The target is a DUF6894 family protein from Alphaproteobacteria.

Target sequence: MPRFFMHLVDGVDRILDPEGVEMPREAVEGYALRCARDCIAGDVRRGDIDFSYRIEVRDEADRLVHRLEFKDAVTIMTAPRVRPGTASSRSG

Starting nanobody, numbered sequentially along the chain: EVQLVESGGGLVQAGESLRLSCAASGSVSSIKAAGWYRQPPGKQREGVAAIKSSIFISYAESVKGRFAISKANAKNTVYLQMNSLRPEDTAVYYCKVKVRGVYYWGQGTQVTVSS

Here is the predicted structure of the unmutated complex.
Amino acid sequence: MPRFFMHLVDGVDRILDPEGVEMPREAVEGYALRCARDCIAGDVRRGDIDFSYRIEVRDEADRLVHRLEFKDAVTIMTAPRVRPGTASSRSG
Amino acid sequence: EVQLVESGGGLVQAGESLRLSCAASGSVSSIKAAGWYRQPPGKQREGVAAIKSSIFISYAESVKGRFAISKANAKNTVYLQMNSLRPEDTAVYYCKVKVRGVYYWGQGTQVTVSS
Repeated sequence: MPRFFMHLVDGVDRILDPEGVEMPREAVEGYALRCARDCIAGDVRRGDIDFSYRIEVRDEADRLVHRLEFKDAVTIMTAPRVRPGTASSRSG
Repeated sequence: EVQLVESGGGLVQAGESLRLSCAASGSVSSIKAAGWYRQPPGKQREGVAAIKSSIFISYAESVKGRFAISKANAKNTVYLQMNSLRPEDTAVYYCKVKVRGVYYWGQGTQVTVSS
């Protein structure tokens, strides 16, 4: 089982994953998404979101396997929309 | 704007413990990320510990298992618990915090570990 390291980076500083996690390669993107969303959720409970972060996933050879920007981990919706209905009436 | 005050340093014997504190004051909403760095005598500043969340915590190999970083957002304070201190841990320790997207550095606190 390969091992992947989930590093947190914001362009000024890095928090490196010291141990990594064993998982199949195809699980990497989903795991990174969960890590980013956990981090974002914690920030939301404290009143803001810092979208300057990204997760850089590296393998044991220090090769970049996946990159996830925090702004791409969630969808922001600011106003409701109502889709036009299609209705037919035959009351008569 | 934001000012950091480090405290808790001092002179201790090898094997003893210290707890460093880094209190943020001024226009502080919450500490989003934090780290501790140290500069040993005659050496370059090096990273010691960093924290963003319970998932994103990192330690230098030389302190792993002996030091623990934490933050108390209600007090706008970051801590470094230093156990089993060794003479090679002697350094000026600096905190670095991120508040509203901006990084701030403390002025440093001296830790001296005698054998």

All structures and binding effects described here were computed, and none was measured.

The first variant, S53->F in the binder's CDR2, gave a large predicted loss. The serine had only grazed the target's helical residue C39, and with phenylalanine there the nanobody could no longer be placed reliably. A side chain that makes little contact may still have little space around it, and the ring was probably too bulky.

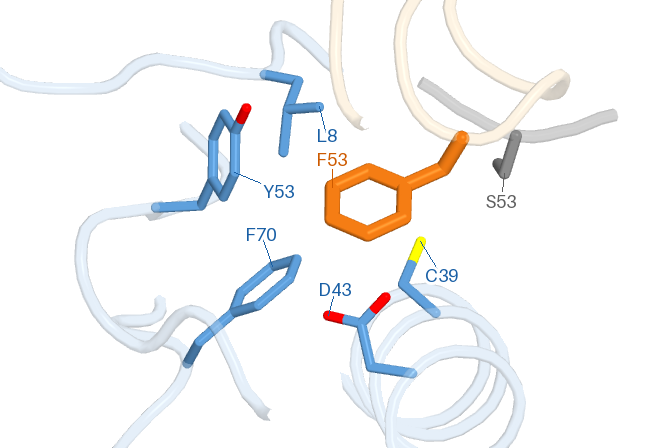
S53->F near the target's L8, C39, D43, Y53 and F70, with the old side chain in gray, the new one in orange and target residues in blue. In every panel, a dashed line is a polar contact in that particular model; the discussion ignores those that don't recur across predictions.

F56->Q + Y103->K, in CDR2 and CDR3, also brought a large predicted loss. The binder's F56 had rested against the target's nonpolar L8, C39 and I55, while Y103 had hydrogen-bonded to the target's D10 and lain along V12 and D13. Both rings gave way to flexible polar side chains, and no dependable binding arrangement emerged. Either replacement could have been responsible.

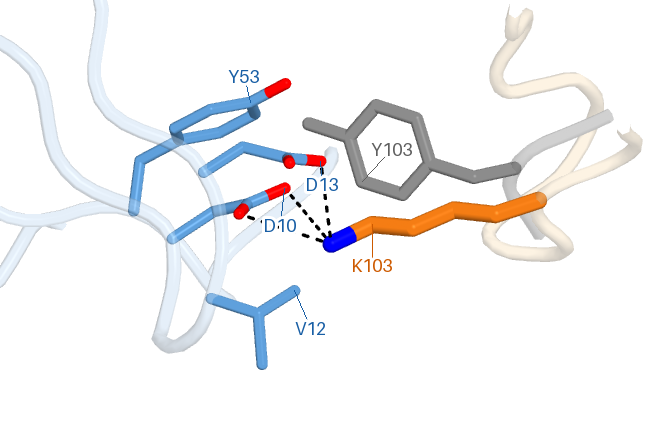
Y103->K beside the target's D10, V12, D13 and Y53.

On its own, F56->N was enough for a large predicted loss. The nanobody's position was again uncertain, so there were no new contacts to interpret. Asparagine is small and needs hydrogen-bond partners, which likely made it a poor substitute for a ring among the target's L8, C39 and I55.

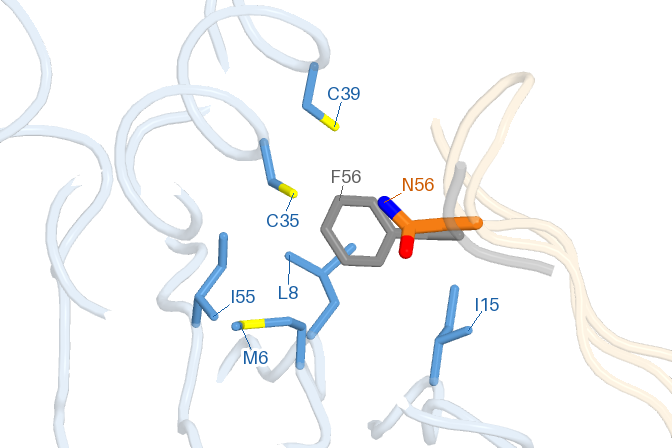
F56->N, laid onto the earlier design's pose, among the target's M6, L8, I15, C35, C39 and I55.

S53->G produced a predicted gain and became the running best. The glycine made no lasting contact with the target, giving up the serine's faint touch on C39. Elsewhere, the binder's K32 settled against the target's R46, and the binder's I55 lost contact with the target's D38. These changes do not clearly explain the gain, but removing the side chain may have let CDR2 sit more comfortably against the helix.

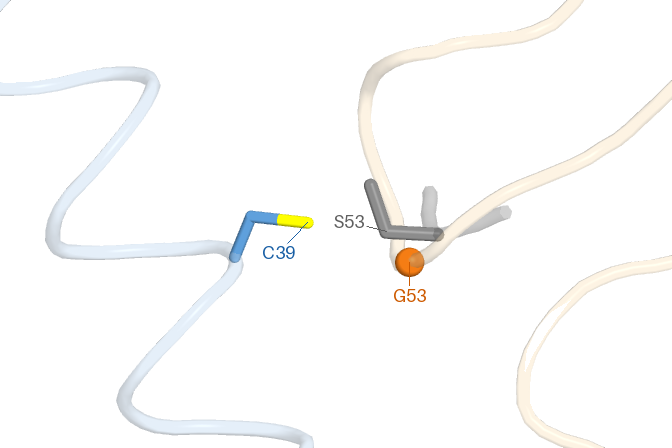
S53->G next to the target's C39.

With F56->I, the result was a large predicted loss. No trustworthy model of the complex formed, although isoleucine is nonpolar like the residue it replaced. Hydrophobicity alone therefore seemed insufficient: a shorter, branched side chain probably cannot cover the target's L8, C39 and I55 as a broad, flat ring does.

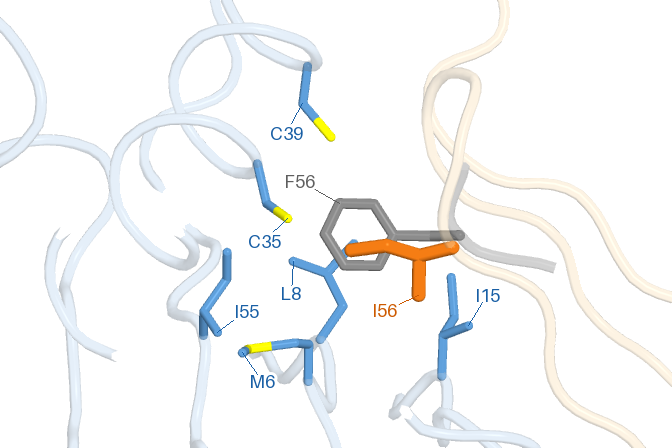
F56->I among the target's M6, L8, I15, C35, C39 and I55.

The pair K32->S + I55->F, in CDR1 and CDR2, yielded a predicted gain and was carried forward. The binder's isoleucine had touched only the target's C35, whereas phenylalanine spread across Y31, R34, C35 and D38 on the helix. The serine gave up the lysine's salt bridge to the target's D48 and merely brushed D43 and R46. Meanwhile, the backbone of the binder's S54 gained a hydrogen bond to D38, its S30 met R46, and its K52 came near that arginine's like charge. Wider coverage of the helix is a plausible reason for the gain, though the two replacements were not tested separately.

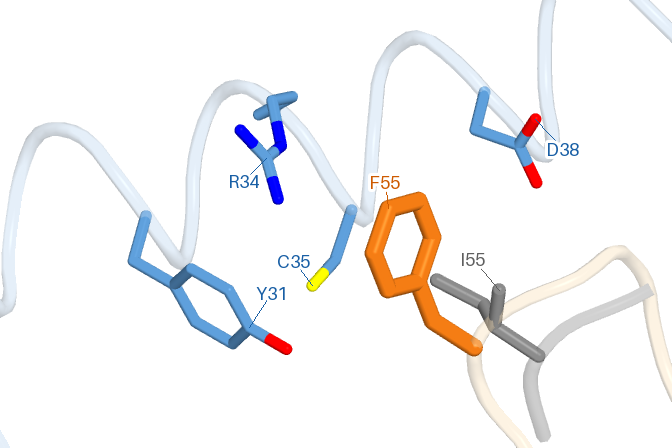
I55->F against the target's Y31, R34, C35 and D38.

In CDR3, K98->Y led to a large predicted loss. The lysine had formed salt bridges with the target's D10 and D50 and hydrogen bonds with its S52 and Y53. Tyrosine hydrogen-bonded to D50 and leaned on Y53, but it had no charge to offer the aspartates. The binder's Y37 also lost its hydrogen bond to the target's D13, while S32 found one to D43. This acidic site appeared to need a positive charge.

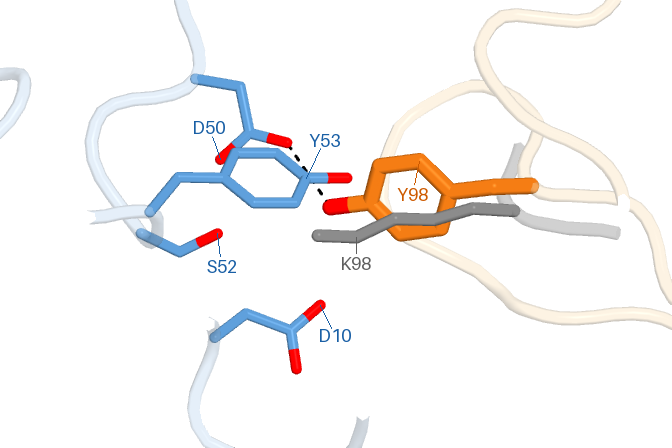
K98->Y among the target's D10, D50, S52 and Y53.

Y103->F came out as a predicted loss. This replacement removed only a hydroxyl group, yet the hydrogen bond to the target's D10 disappeared along with the close fit against D10 and D13, leaving the ring touching V12. The hydroxyl probably both satisfied the aspartate and held the ring in place.

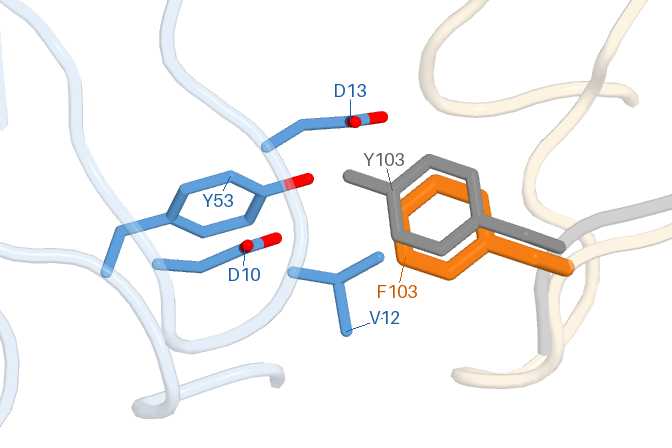
Y103->F beside the target's D10, V12, D13 and Y53.

For A50->G + F56->L, both in CDR2, the predicted loss was large. In the running best, the binder's F56 reached the target's M6, L8, C35, C39 and I55, but leucine retained only C39. Glycine also gave up most of the alanine's contact with the target's I15. Although the binder's S58 moved against I15 and L16, its S54 and F55 lost part of their hold on the helix. Both replacements removed nonpolar bulk, so either could have loosened the fit.

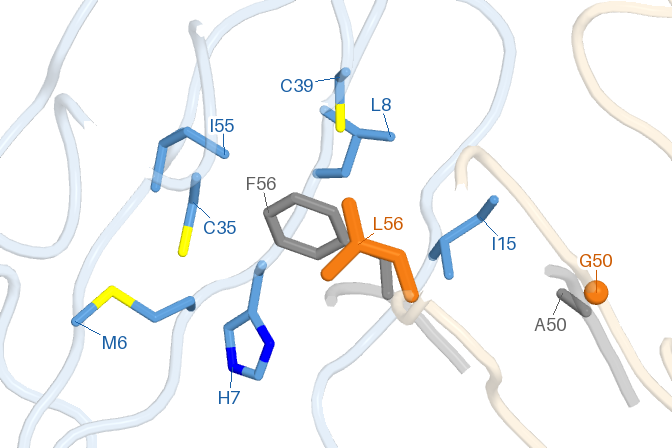
A50->G + F56->L near the target's M6, L8, I15, C35, C39 and I55.

Another CDR2 pair, K52->Y + S54->G, registered a large predicted loss. The binder's K52 had lain along the target's L8, C39 and Y53 and formed a salt bridge with D43. Tyrosine kept those neighbors, reached F70 and removed the like-charge pairing with R46, but it offered D43 only a neutral hydrogen bond. Glycine at 54 preserved the backbone bond to the target's D38. The missing salt bridge is a likely cause, although extra flexibility from the glycine may have contributed.

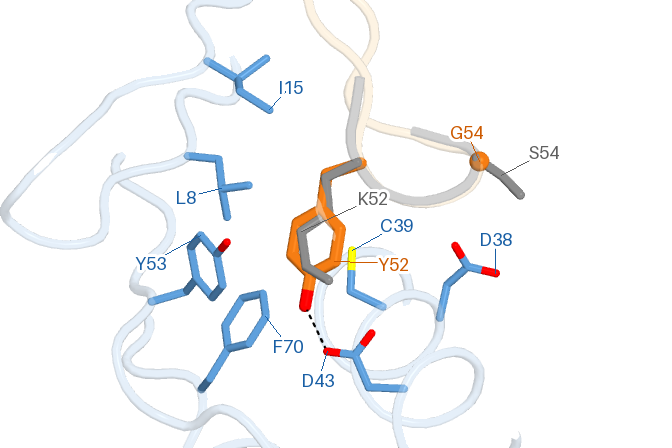
K52->Y + S54->G near the target's L8, D38, C39, D43, Y53 and F70.

I51->L left predicted binding essentially unchanged and was not kept. Both side chains made only glancing contact with the target's I15, so this CDR2 position seemed peripheral to the interface. A further hydrogen bond from the binder's S54 to the target's D38 and a contact between F56 and I15 appeared without any evident benefit.

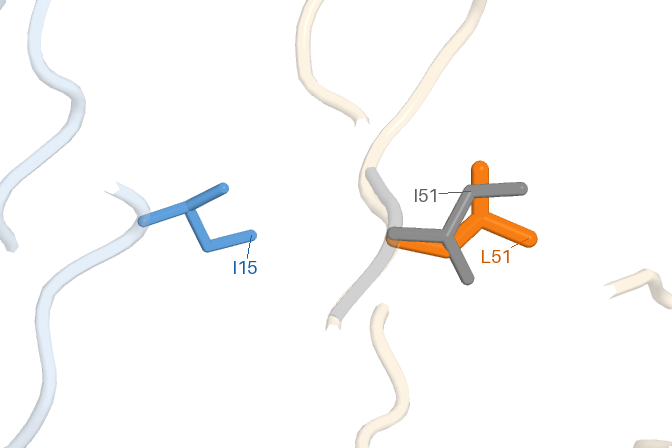
I51->L near the target's I15.

Combining I51->V + F56->E resulted in a large predicted loss. Valine, like isoleucine, hardly met the target's I15. Glutamate still touched L8 and C39 but lost M6, C35 and the target's I55, and the binder's K52, S54 and F55 all shed contacts with the helix. A charge in this nonpolar pocket is the likelier culprit, given the earlier results at 56, though the valine was not tested alone.

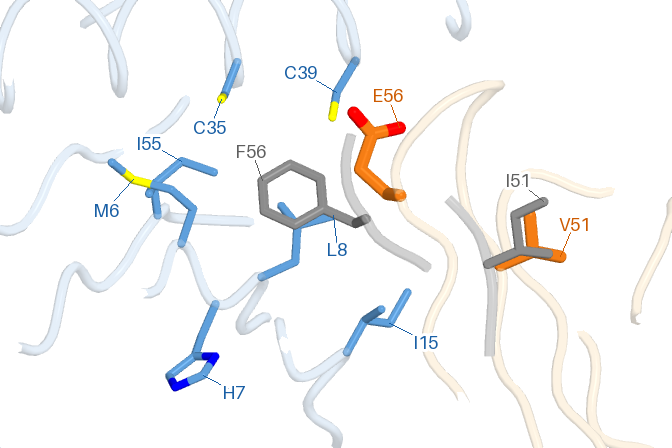
I51->V + F56->E near the target's M6, L8, I15, C35, C39 and I55.

S32->A + F56->H was a large predicted loss as well. Alanine remained at the fringe of the target's D43 and R46, much as serine had. Histidine hydrogen-bonded to the backbone of the target's M6 and touched L8 and I15, but no longer lay against C35, C39 or I55. With so little changing at 32, the smaller, more polar ring at 56 was probably the main cost.

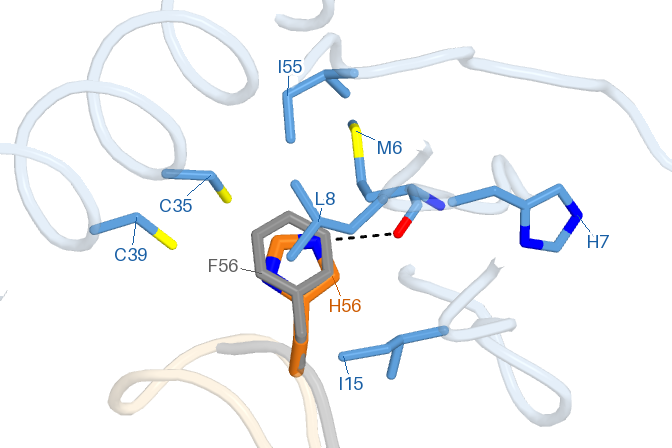
F56->H among the target's M6, L8, I15, C35, C39 and I55.

A large predicted loss followed S32->D + K98->Y, and the nanobody's placement became too uncertain to read contacts from. The aspartate added negative charge near the target's D43, while the tyrosine again removed the salt bridges to D10 and D50. Since K98->Y had already been very costly alone, this variant said little about position 32.

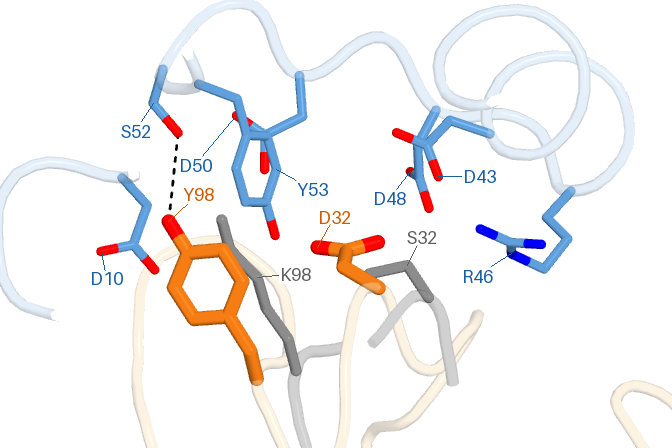
S32->D + K98->Y near the target's D10, D43, R46, D48, D50, S52 and Y53.

The single replacement G53->H caused a large predicted loss. Where glycine had just skimmed the target's D38, histidine pressed against D38 and C39. Its neighbors in the binder all gave something up: S54 its backbone bond to D38, F55 its contact with R34, and F56 its contact with M6. Together with the phenylalanine and glycine results, this suggested that bulk at 53 wedges CDR2 away from the helix.

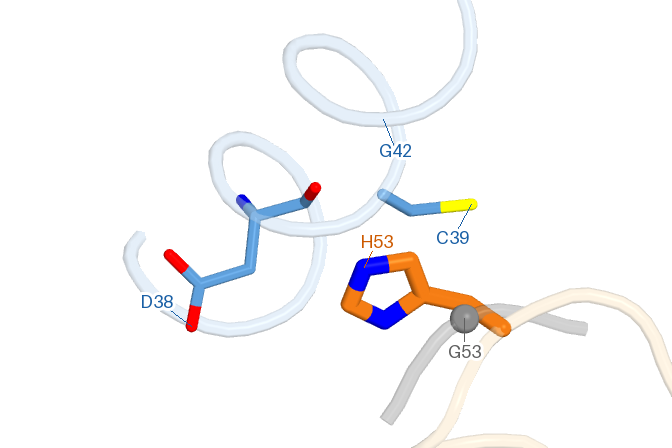
G53->H against the target's D38, C39 and G42.

S54->D + F55->I amounted to a predicted loss. The aspartate lost the backbone hydrogen bond to the target's D38, possibly because the like charges repelled, and isoleucine shrank the contact with the helix back to C35. Farther away, the binder's S30 gained a hydrogen bond to the target's D48, while Y103 slipped off D13. The result was consistent with a preference for a ring at 55, but the aspartate could also account for it.

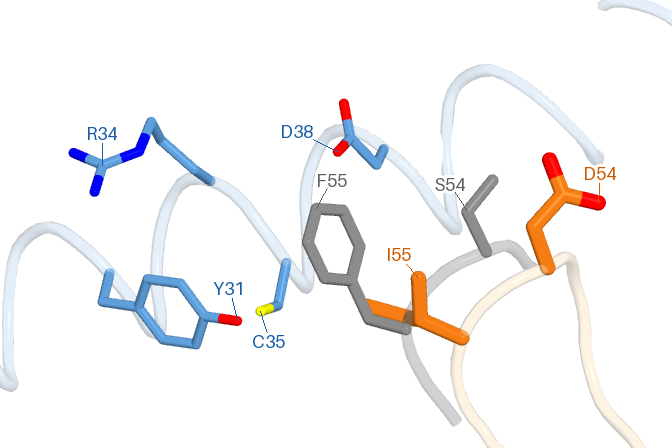
S54->D + F55->I beside the target's Y31, R34, C35 and D38.

A33->Q + S58->W, in CDR1 and CDR2, delivered a predicted gain and became the running best. The alanine had scarcely reached the target's Y53, whereas glutamine hydrogen-bonded to it and lay against both Y53 and I15. Tryptophan traded the serine's hydrogen bond to the backbone of the target's L16 for nonpolar contact with L16 and P18. The binder's S54 also added a hydrogen bond to D38, and F56 reached I15. Both larger side chains appeared to fill available space, and either or both could explain the gain.

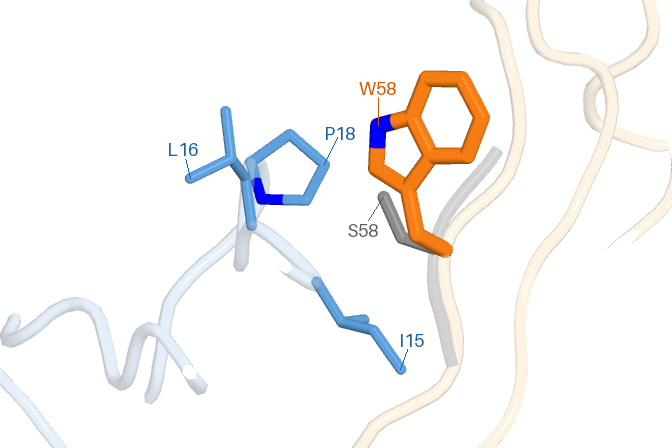
S58->W against the target's I15, L16 and P18.

That variant was the best overall, with a confidently modelled interface and a large predicted gain over the starting nanobody. It carried K32->S + A33->Q + S53->G + I55->F + S58->W.

Final sequence: EVQLVESGGGLVQAGESLRLSCAASGSVSSISQAGWYRQPPGKQREGVAAIKGSFFIWYAESVKGRFAISKANAKNTVYLQMNSLRPEDTAVYYCKVKVRGVYYWGQGTQVTVSS

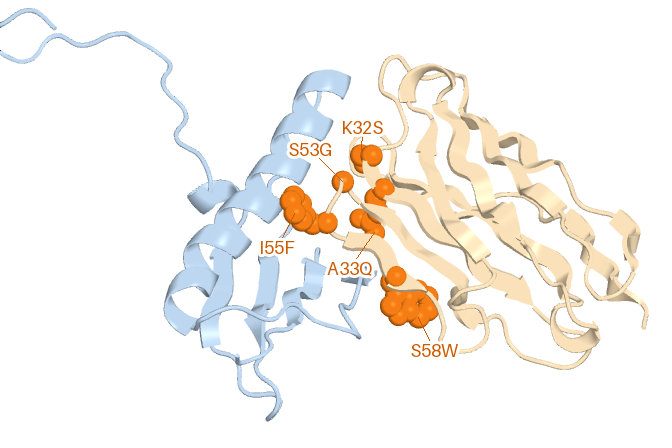
The final complex, with the target in pale blue, the binder in pale orange and side chains that differ from the start as orange spheres.

Against this target, the predictions favor a nonpolar CDR2 core supported by well-placed positive charges. Phenylalanine at binder position 56 fills the pocket formed by the target's M6, L8, I15, C35, C39 and I55, and every variant that replaced it fared much worse. Glycine at 53 seems to leave room for the helix. Lysine at 98 pairs with the target's D10 and D50, and tyrosine at 103 gives D10 a hydroxyl. Lysine at 52, facing the target's D43, also looks worth keeping, though it was changed only as part of a pair.

Around that core, paired replacements point to an aromatic ring at binder position 55 along the helix, tryptophan at 58 over the target's L16 and P18, glutamine at 33 reaching the target's Y53, and a small neutral residue at 32. The binder's Y37 and K96 engage the target's D13 and its K64 meets E19, but these were never varied. The predictions argue against bulk at 53, smaller or polar side chains at 56, and probably an acid at 54. They also discourage trading the lysine salt bridges at 52 and 98 for aromatic contact.